# A minibinder on the sheet of an arginine repressor

The starting design is a 69-residue minibinder that lays a strand and a helix against an arginine repressor from Planctomycetota, whose sequence here may represent a single domain.

Target: MADPTPRREAICELLKDEDIASQEQLLEHLERRGFQTSQPVLSRDLRALNVAKQAGFYRVGDGERVTPLATLKSLLRSERPVSHFVLLRCEPGAASAVARALEAEGIDGLVGTIAGDDTVLVASETHAASQRVRRRVQELL

Starting design: SIDYNGRVIKRVDIEYIDKDGKKQTIIPRIEKKYYGKFTDEDLIDMAKIVAKLEGKDMKPTSIKIIKNN

Structure prediction before any mutation:
Amino acid sequence: MADPTPRREAICELLKDEDIASQEQLLEHLERRGFQTSQPVLSRDLRALNVAKQAGFYRVGDGERVTPLATLKSLLRSERPVSHFVLLRCEPGAASAVARALEAEGIDGLVGTIAGDDTVLVASETHAASQRVRRRVQELL
Amino acid sequence: SIDYNGRVIKRVDIEYIDKDGKKQTIIPRIEKKYYGKFTDEDLIDMAKIVAKLEGKDMKPTSIKIIKNN
Repeated sequence: MADPTPRREAICELLKDEDIASQEQLLEHLERRGFQTSQPVLSRDLRALNVAKQAGFYRVGDGERVTPLATLKSLLRSERPVSHFVLLRCEPGAASAVARALEAEGIDGLVGTIAGDDTVLVASETHAASQRVRRRVQELL
Repeated sequence: SIDYNGRVIKRVDIEYIDKDGKKQTIIPRIEKKYYGKFTDEDLIDMAKIVAKLEGKDMKPTSIKIIKNN
């Protein structure tokens, strides 16, 4: 039986570069790349790659588990606005984990995070986005 | 690069020696579509803010920025 590794690598490349919303669309892209496959085979591939839909499009899970932010709520100390940023204070050593968990929330307009040891500075595209970040953190404090 | 919820994240490590002589690291993580809007100086300036808020002022000559790993 053919090795699935080349087909699965192609899926990862496609999902990185394209907004694909259905298995039918994904099959069409794979056929153009020379892979003869079927929906049952593709379904197994997506499961093996930890692929899920996010905002209507398939995305590959990166294999690194990110602890949900709600699970880390005991590590949150405070939040406050600082100009266009949200300043988060955390338990010592927790800032990197909190920052990754916050990013995994998928908050619209979140630009990025700058994490030290106990402090995360959250950059947002708009004031409205910074308020969405603040509200999410406030729910858990 | 790391992809969270359909976003590609660029990770940058900023290493420095603090005022007490200890090695420290600050980690900017910027969504790819915004990353080109920041110079290295911008990232270092934001890291300085975090370092100061933590009571760990950077020794200026010690700052190293490490990209794309």

The binder's third strand pairs with the target's sheet, through backbone hydrogen bonds from Ile27, Arg29 and Glu31 to target Ala115, Thr113 and Val111. Its second helix covers a hydrophobic patch around target Ile114 and reaches the target loop at Gly116 to Asp118.

All the structures, and every gain, loss or neutral effect, are computational estimates rather than measurements. Each trial alters the incumbent, the best design so far, and its changes are kept only if they improve on it.

## The pairing strand and the covering helix

Trial 1 puts alanine in place of Pro28, a third-strand residue that rests against target Ile114. Taken alone, this change is predicted to make binding far tighter, and the variant becomes the incumbent. The pose shifts, and Ala28 only grazes target Thr113 and Ile114. The gain probably comes from the backbone, since proline lacks an amide hydrogen and fits poorly into a regular strand.

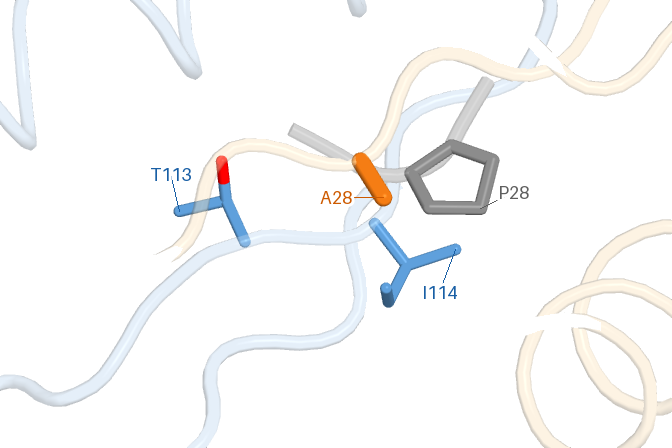
Alanine (new, orange) in place of Pro28 (old, gray), with target Thr113 and Ile114 in blue. Only one of the repeated predictions is pictured each time, with dashes for its possible hydrogen bonds; the description keeps to bonds found in a majority of the models.

Trial 2 puts valine in place of Ile2, which has no stable contact, and arginine in place of Glu54, which hydrogen-bonds from the second helix to the backbone of target Asp117, Asp118 and Thr119. What follows is a large predicted impairment. Arg54 forms a salt bridge with target Asp118, but the backbone bonds disappear. The loop's amides apparently favor a carboxylate, despite the acidic side chains nearby, though Val2 may share the blame.

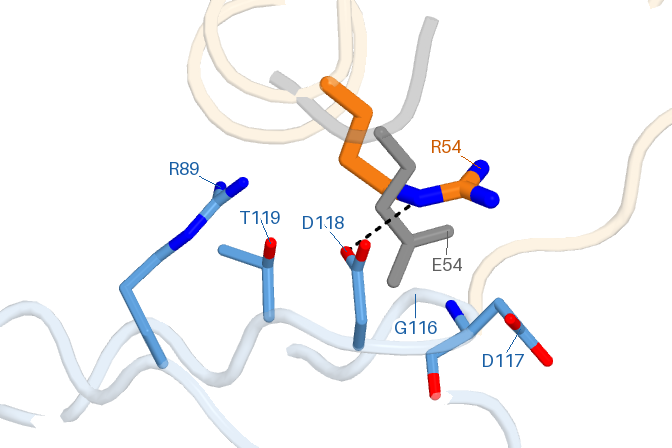
Arginine in place of Glu54, with target Arg89 and Gly116 to Thr119.

Trial 3 puts glutamate in place of Gln24, which lacks a steady partner, and isoleucine in place of Ala28, which grazes target Thr113 and Ile114. The pair seems unfavorable to modelled binding. Ile28 lies against target Ile114, but the second helix loses contacts with target Phe85 and Leu87. Extra bulk on the strand may hold the helix away.

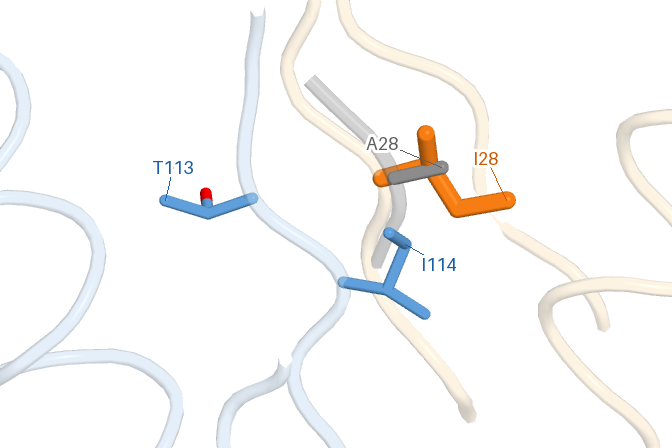
Isoleucine in place of Ala28, with target Thr113 and Ile114.

Trial 4 puts leucine in place of Met46, a second-helix residue touching target Phe85 and Ile114. With this change, the binder is expected to bind less avidly. Leu46 has the same partners, so the contacts do not explain the loss. Unbranched, flexible methionine may simply fit more closely.

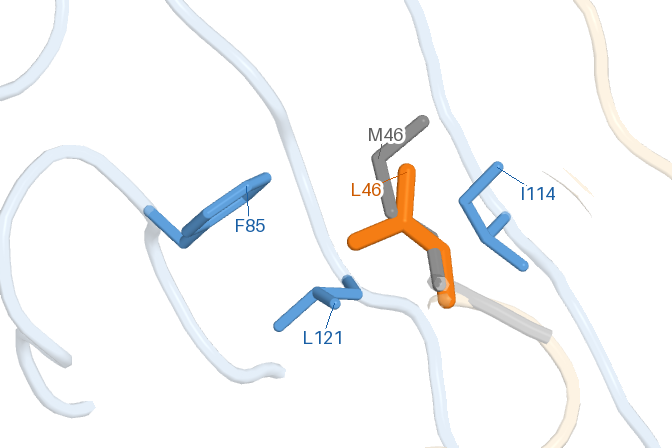
Leucine in place of Met46, with target Phe85, Ile114 and Leu121.

## The outer strands and the rim

Trial 5 puts tyrosine in place of Asp3, which brushes target Ala52 from the first strand, and methionine in place of Ile49, a second-helix residue without a lasting contact. Bearing both, the binder is predicted to bind more strongly, and it becomes the incumbent. Tyr3 finds no steady partner here, while Met49 reaches target Phe85 and Leu121. Wider coverage of the hydrophobic patch is a plausible cause, although neither change is tested alone.

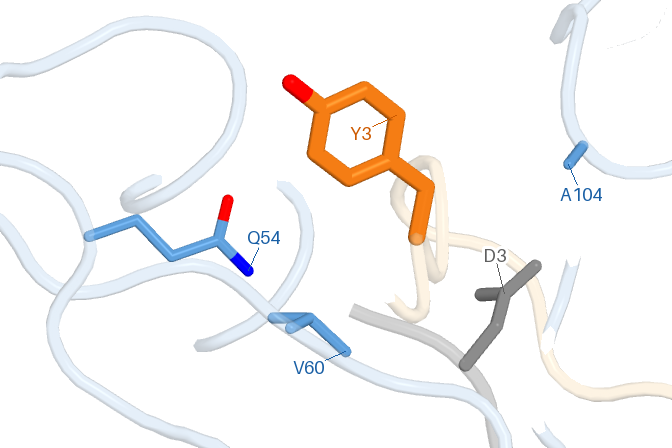
Tyrosine in place of Asp3, with target Gln54, Val60 and Ala104, and the old binder laid onto the new pose.

Trial 6 puts tyrosine in place of Arg7, which hydrogen-bonds from the second strand to the backbone of target Glu103, and glutamate in place of Lys56, a loop residue salt-bridged to target Asp117. Versus the incumbent, the variant is computed to bind worse. Neither new residue holds a contact. Removing positive charge near these acidic parts of the target probably contributes.

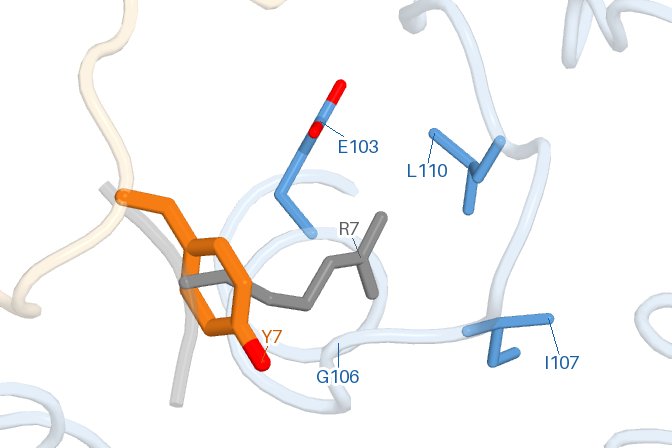
Tyrosine in place of Arg7, with target Glu103, Gly106, Ile107 and Leu110.

## Around target Ile114

Trial 7 puts tyrosine in place of Ile26, a third-strand residue lightly touching target Ile114, Ala115 and Gly116. On its own, the change is predicted to loosen binding greatly. The binder adopts a different pose, with Tyr26 skimming target Gly116 and Asp117. The ring may be too large for the original arrangement.

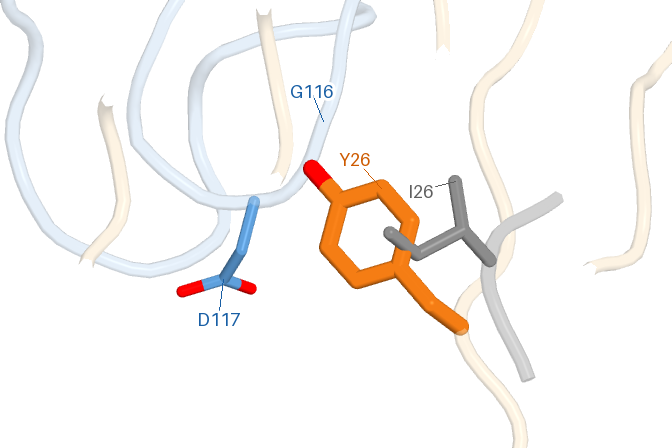
Tyrosine in place of Ile26, with target Gly116 and Asp117, and the old binder laid onto the new pose.

Trial 8 puts leucine in place of Ala47, which just reaches target Ile114 from the second helix. The computed result is severe impairment. Leu47 makes no stable target contact, and binder Lys56 loses its salt bridge. These small differences hardly explain the outcome; leucine may crowd the binder's own core.

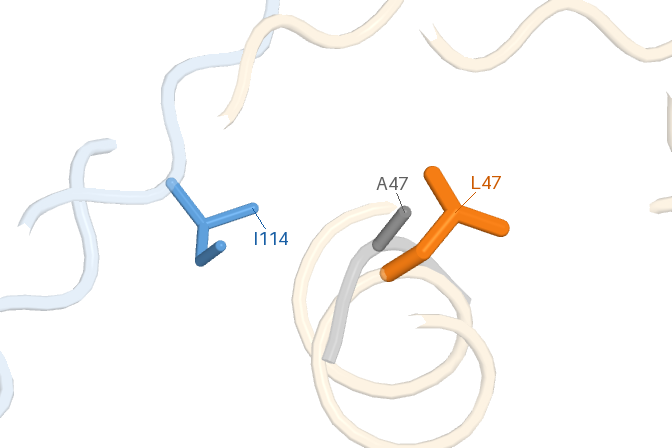
Leucine in place of Ala47, with target Ile114.

## Along the strands and the second helix

Trial 9 puts phenylalanine in place of Arg29 and glutamate in place of Leu53. The arginine pairs with target Glu64 but lies against the like-charged target Arg100, while the leucine, on the second helix, touches target Leu87. Together the changes seem inconsequential for predicted binding, and neither is kept. Phe29 rests on target Ala99, Arg100 and Glu103, and Glu53 forms salt bridges with target Arg80 and Arg89. Both positions may be tolerant, or their effects may cancel.

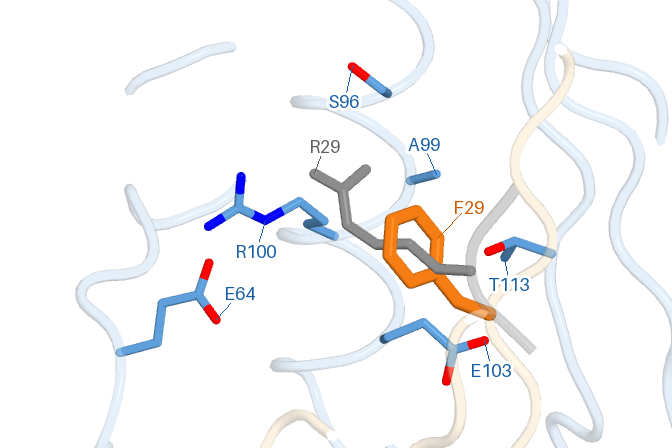
Phenylalanine in place of Arg29, with target Glu64, Ala99, Arg100 and Glu103.

Trial 10 puts aspartate back in place of Tyr3, which has no steady partner, and lysine in place of Tyr4, which brushes target Asp62. With these, the binder is expected to bind less avidly. The pose shifts, Asp3 grazes target Glu103, Ala104 and Gly106, and Lys4 holds no contact. Tyrosine favors strands, so losing both rings may unsettle this edge of the binder.

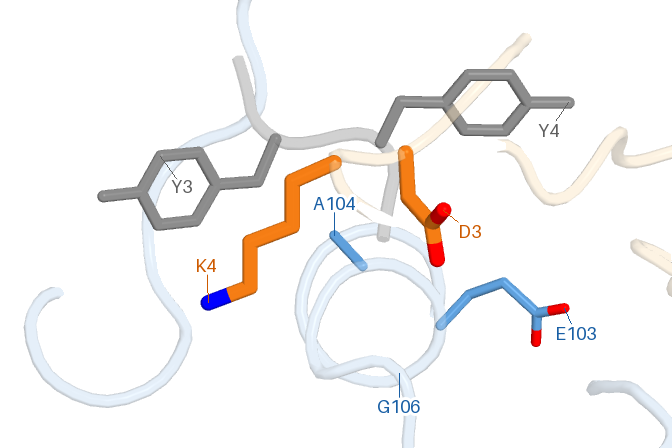
Aspartate and lysine in place of Tyr3 and Tyr4, with target Glu103, Ala104 and Gly106, and the old binder laid onto the new pose.

Trial 11 puts tyrosine in place of Val50, which sits on target Ile114, Thr119 and Leu121, and arginine in place of Lys56, the partner of target Asp117. So substituted, the binder is predicted to bind far less strongly. Tyr50 hydrogen-bonds to the backbone of target Gly116 and Thr119, but the pose shifts, Arg56 makes no salt bridge, and binder Glu54 loses its packing against the target loop. The ring probably intrudes where the glutamate sits.

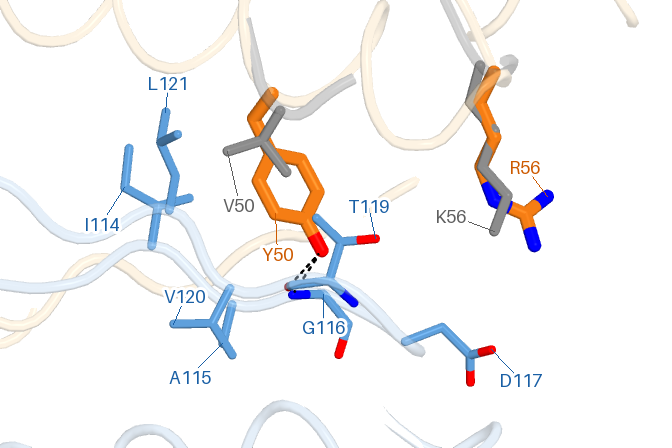
Tyrosine and arginine in place of Val50 and Lys56, with target Ile114 to Asp117 and Thr119 to Leu121, and the old binder laid onto the new pose.

Trial 12 puts methionine in place of Ile26, which skims target Ile114 to Gly116, and alanine in place of Met49, which covers target Phe85 and Leu121. Against the incumbent, modelled binding is worse. Met26 settles on target Ile114 and Ala115, but Ala49 falls short of the target and binder Val50 loses its contact with target Ile114. This fits a useful role for Met49 without isolating it.

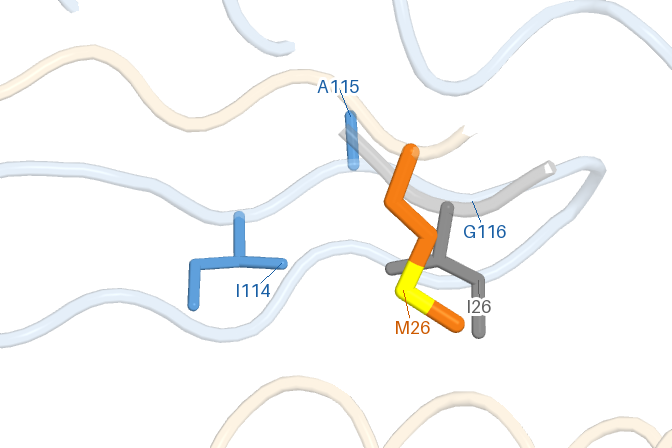
Methionine in place of Ile26, with target Ile114, Ala115 and Gly116.

## The polar margins

Trial 13 puts asparagine in place of Arg11, a second-strand residue salt-bridged to target Glu64. Taken alone, the change leaves predicted binding about as tight, and it is not kept. Asn11 has no stable contact, but the pose shifts and binder Arg29 pairs with target Glu103, perhaps in compensation.

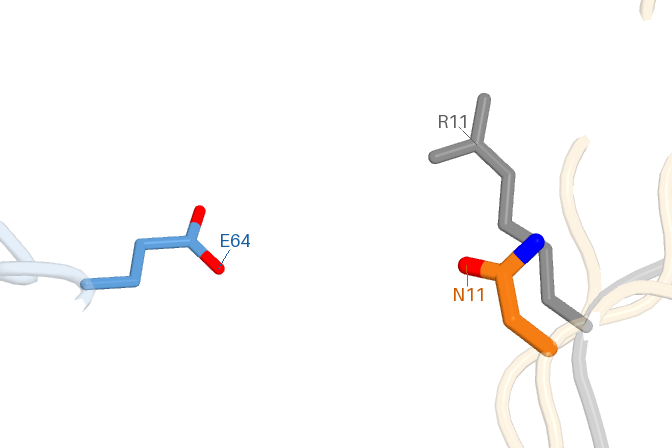
Asparagine in place of Arg11, with target Glu64.

Trial 14 puts methionine in place of Lys10, which has no lasting contact, and alanine in place of Leu53, which touches target Leu87 and bonds through its backbone to target Arg89. What follows is a predicted enhancement, and both changes enter the incumbent. Met10 stays off the target, and Ala53 keeps the backbone bond. Binder Ile9 and Arg29 gain contacts with target Glu103, Met46 replaces Val50 against target Leu121, and Lys56 loses its salt bridge. The gain may reflect a subtle reseating caused by either change.

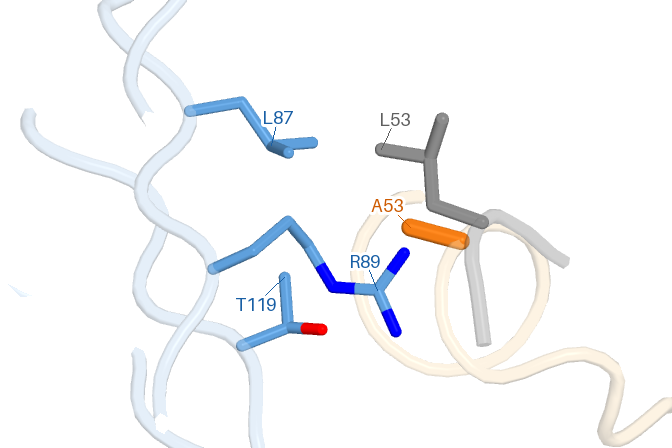
Alanine in place of Leu53, with target Leu87, Arg89 and Thr119.

Trial 15 puts aspartate in place of Asn5, a loop residue brushing target Lys16, and glutamine in place of Glu31, which pairs with target Val111. The changes appear to matter little to computed binding, and the incumbent stays. The pose shifts and Asp5 has no steady partner. Gln31 adds a hydrogen bond to the backbone of target Leu110 and preserves the strand pairing, which probably matters more than the side chain.

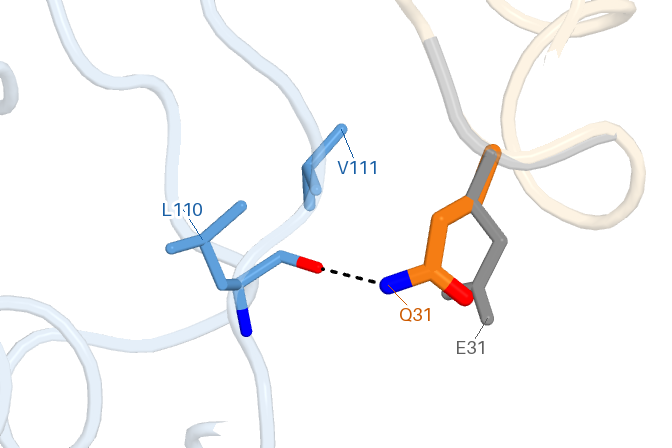
Glutamine in place of Glu31, with target Leu110 and Val111, and the old binder laid onto the new pose.

Trial 16 puts tryptophan in place of Ile27 and serine in place of Ala53, whose backbones bond to target Ala115 and Arg89 respectively. With these, the binder is expected to bind much as before, and neither is kept. Both bonds persist, and Ser53 adds another to target Arg89. Here too the main chain seems to do the work.

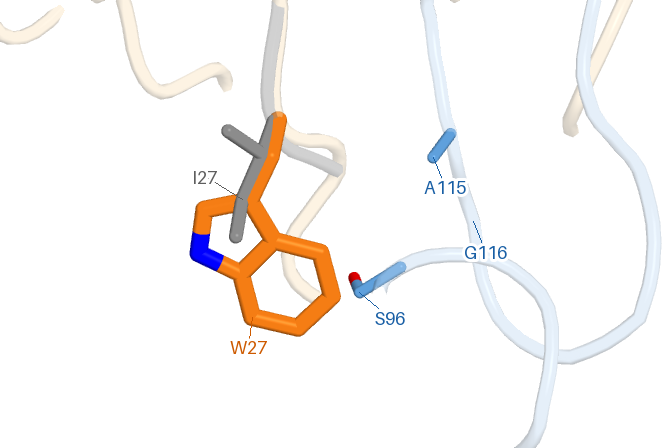
Tryptophan in place of Ile27, with target Ser96, Ala115 and Gly116.

Trial 17 puts tryptophan in place of Tyr34, a first-helix residue that touches target Val111 and hydrogen-bonds to target Glu125, and leucine in place of Glu54, which bonds to the target loop's backbone. Bearing these, the binder is predicted to bind far more weakly. Both new residues keep the packing but lose the hydrogen bonds. As in trial 2, the missing carboxylate is a likely cause, though neither trial isolates it.

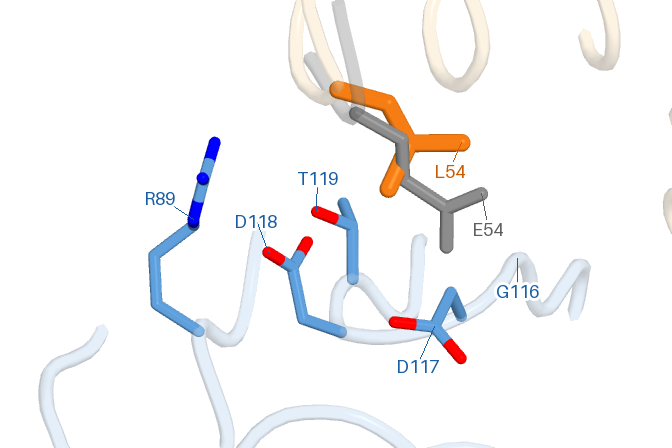
Leucine in place of Glu54, with target Arg89 and Gly116 to Thr119.

## The whole interface

The best design comes from trial 14 and is predicted to bind far better than the start. It carries Tyr3, Met10, Ala28, Met49 and Ala53, and in its confidently modelled interface Tyr3 now lies against target Arg8, Cys12 and Leu49.

Final design: SIYYNGRVIMRVDIEYIDKDGKKQTIIARIEKKYYGKFTDEDLIDMAKMVAKAEGKDMKPTSIKIIKNN

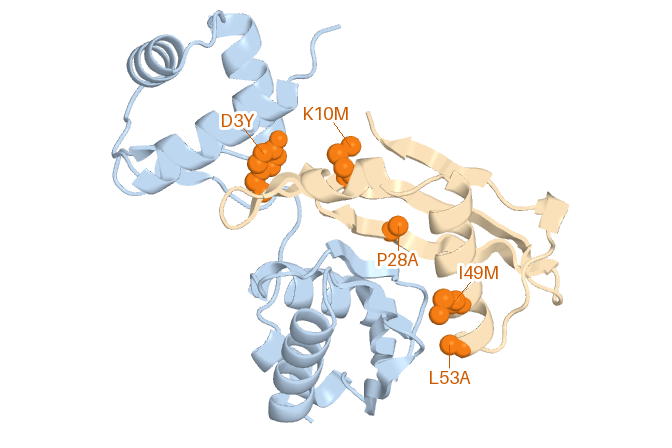
The final complex, with the target pale blue, the binder pale orange and side chains that differ from the start as orange spheres.

The predictions favor a regular strand that pairs with target Val111 to Ala115 through binder positions 27, 29 and 31, where side chains can vary, with small alanine at 28. Over target Phe85, Ile114 and Leu121, they favor flexible methionines at binder positions 46 and 49 and compact valine at 50. At binder position 54 they favor glutamate, accepting hydrogen bonds from the target loop's backbone. Paired changes also lend tentative support to binder tyrosines at 3, 4 and 34, arginine at 7 and a small residue at 53.

They disfavor proline at binder position 28, leucine at 46, tyrosine at 26, added bulk at 28, 47 or 50, and trading the hydrogen bonds of Glu54 for a salt bridge or hydrophobic packing. Extra contacts appear to count for little when they unseat the strand or the helix.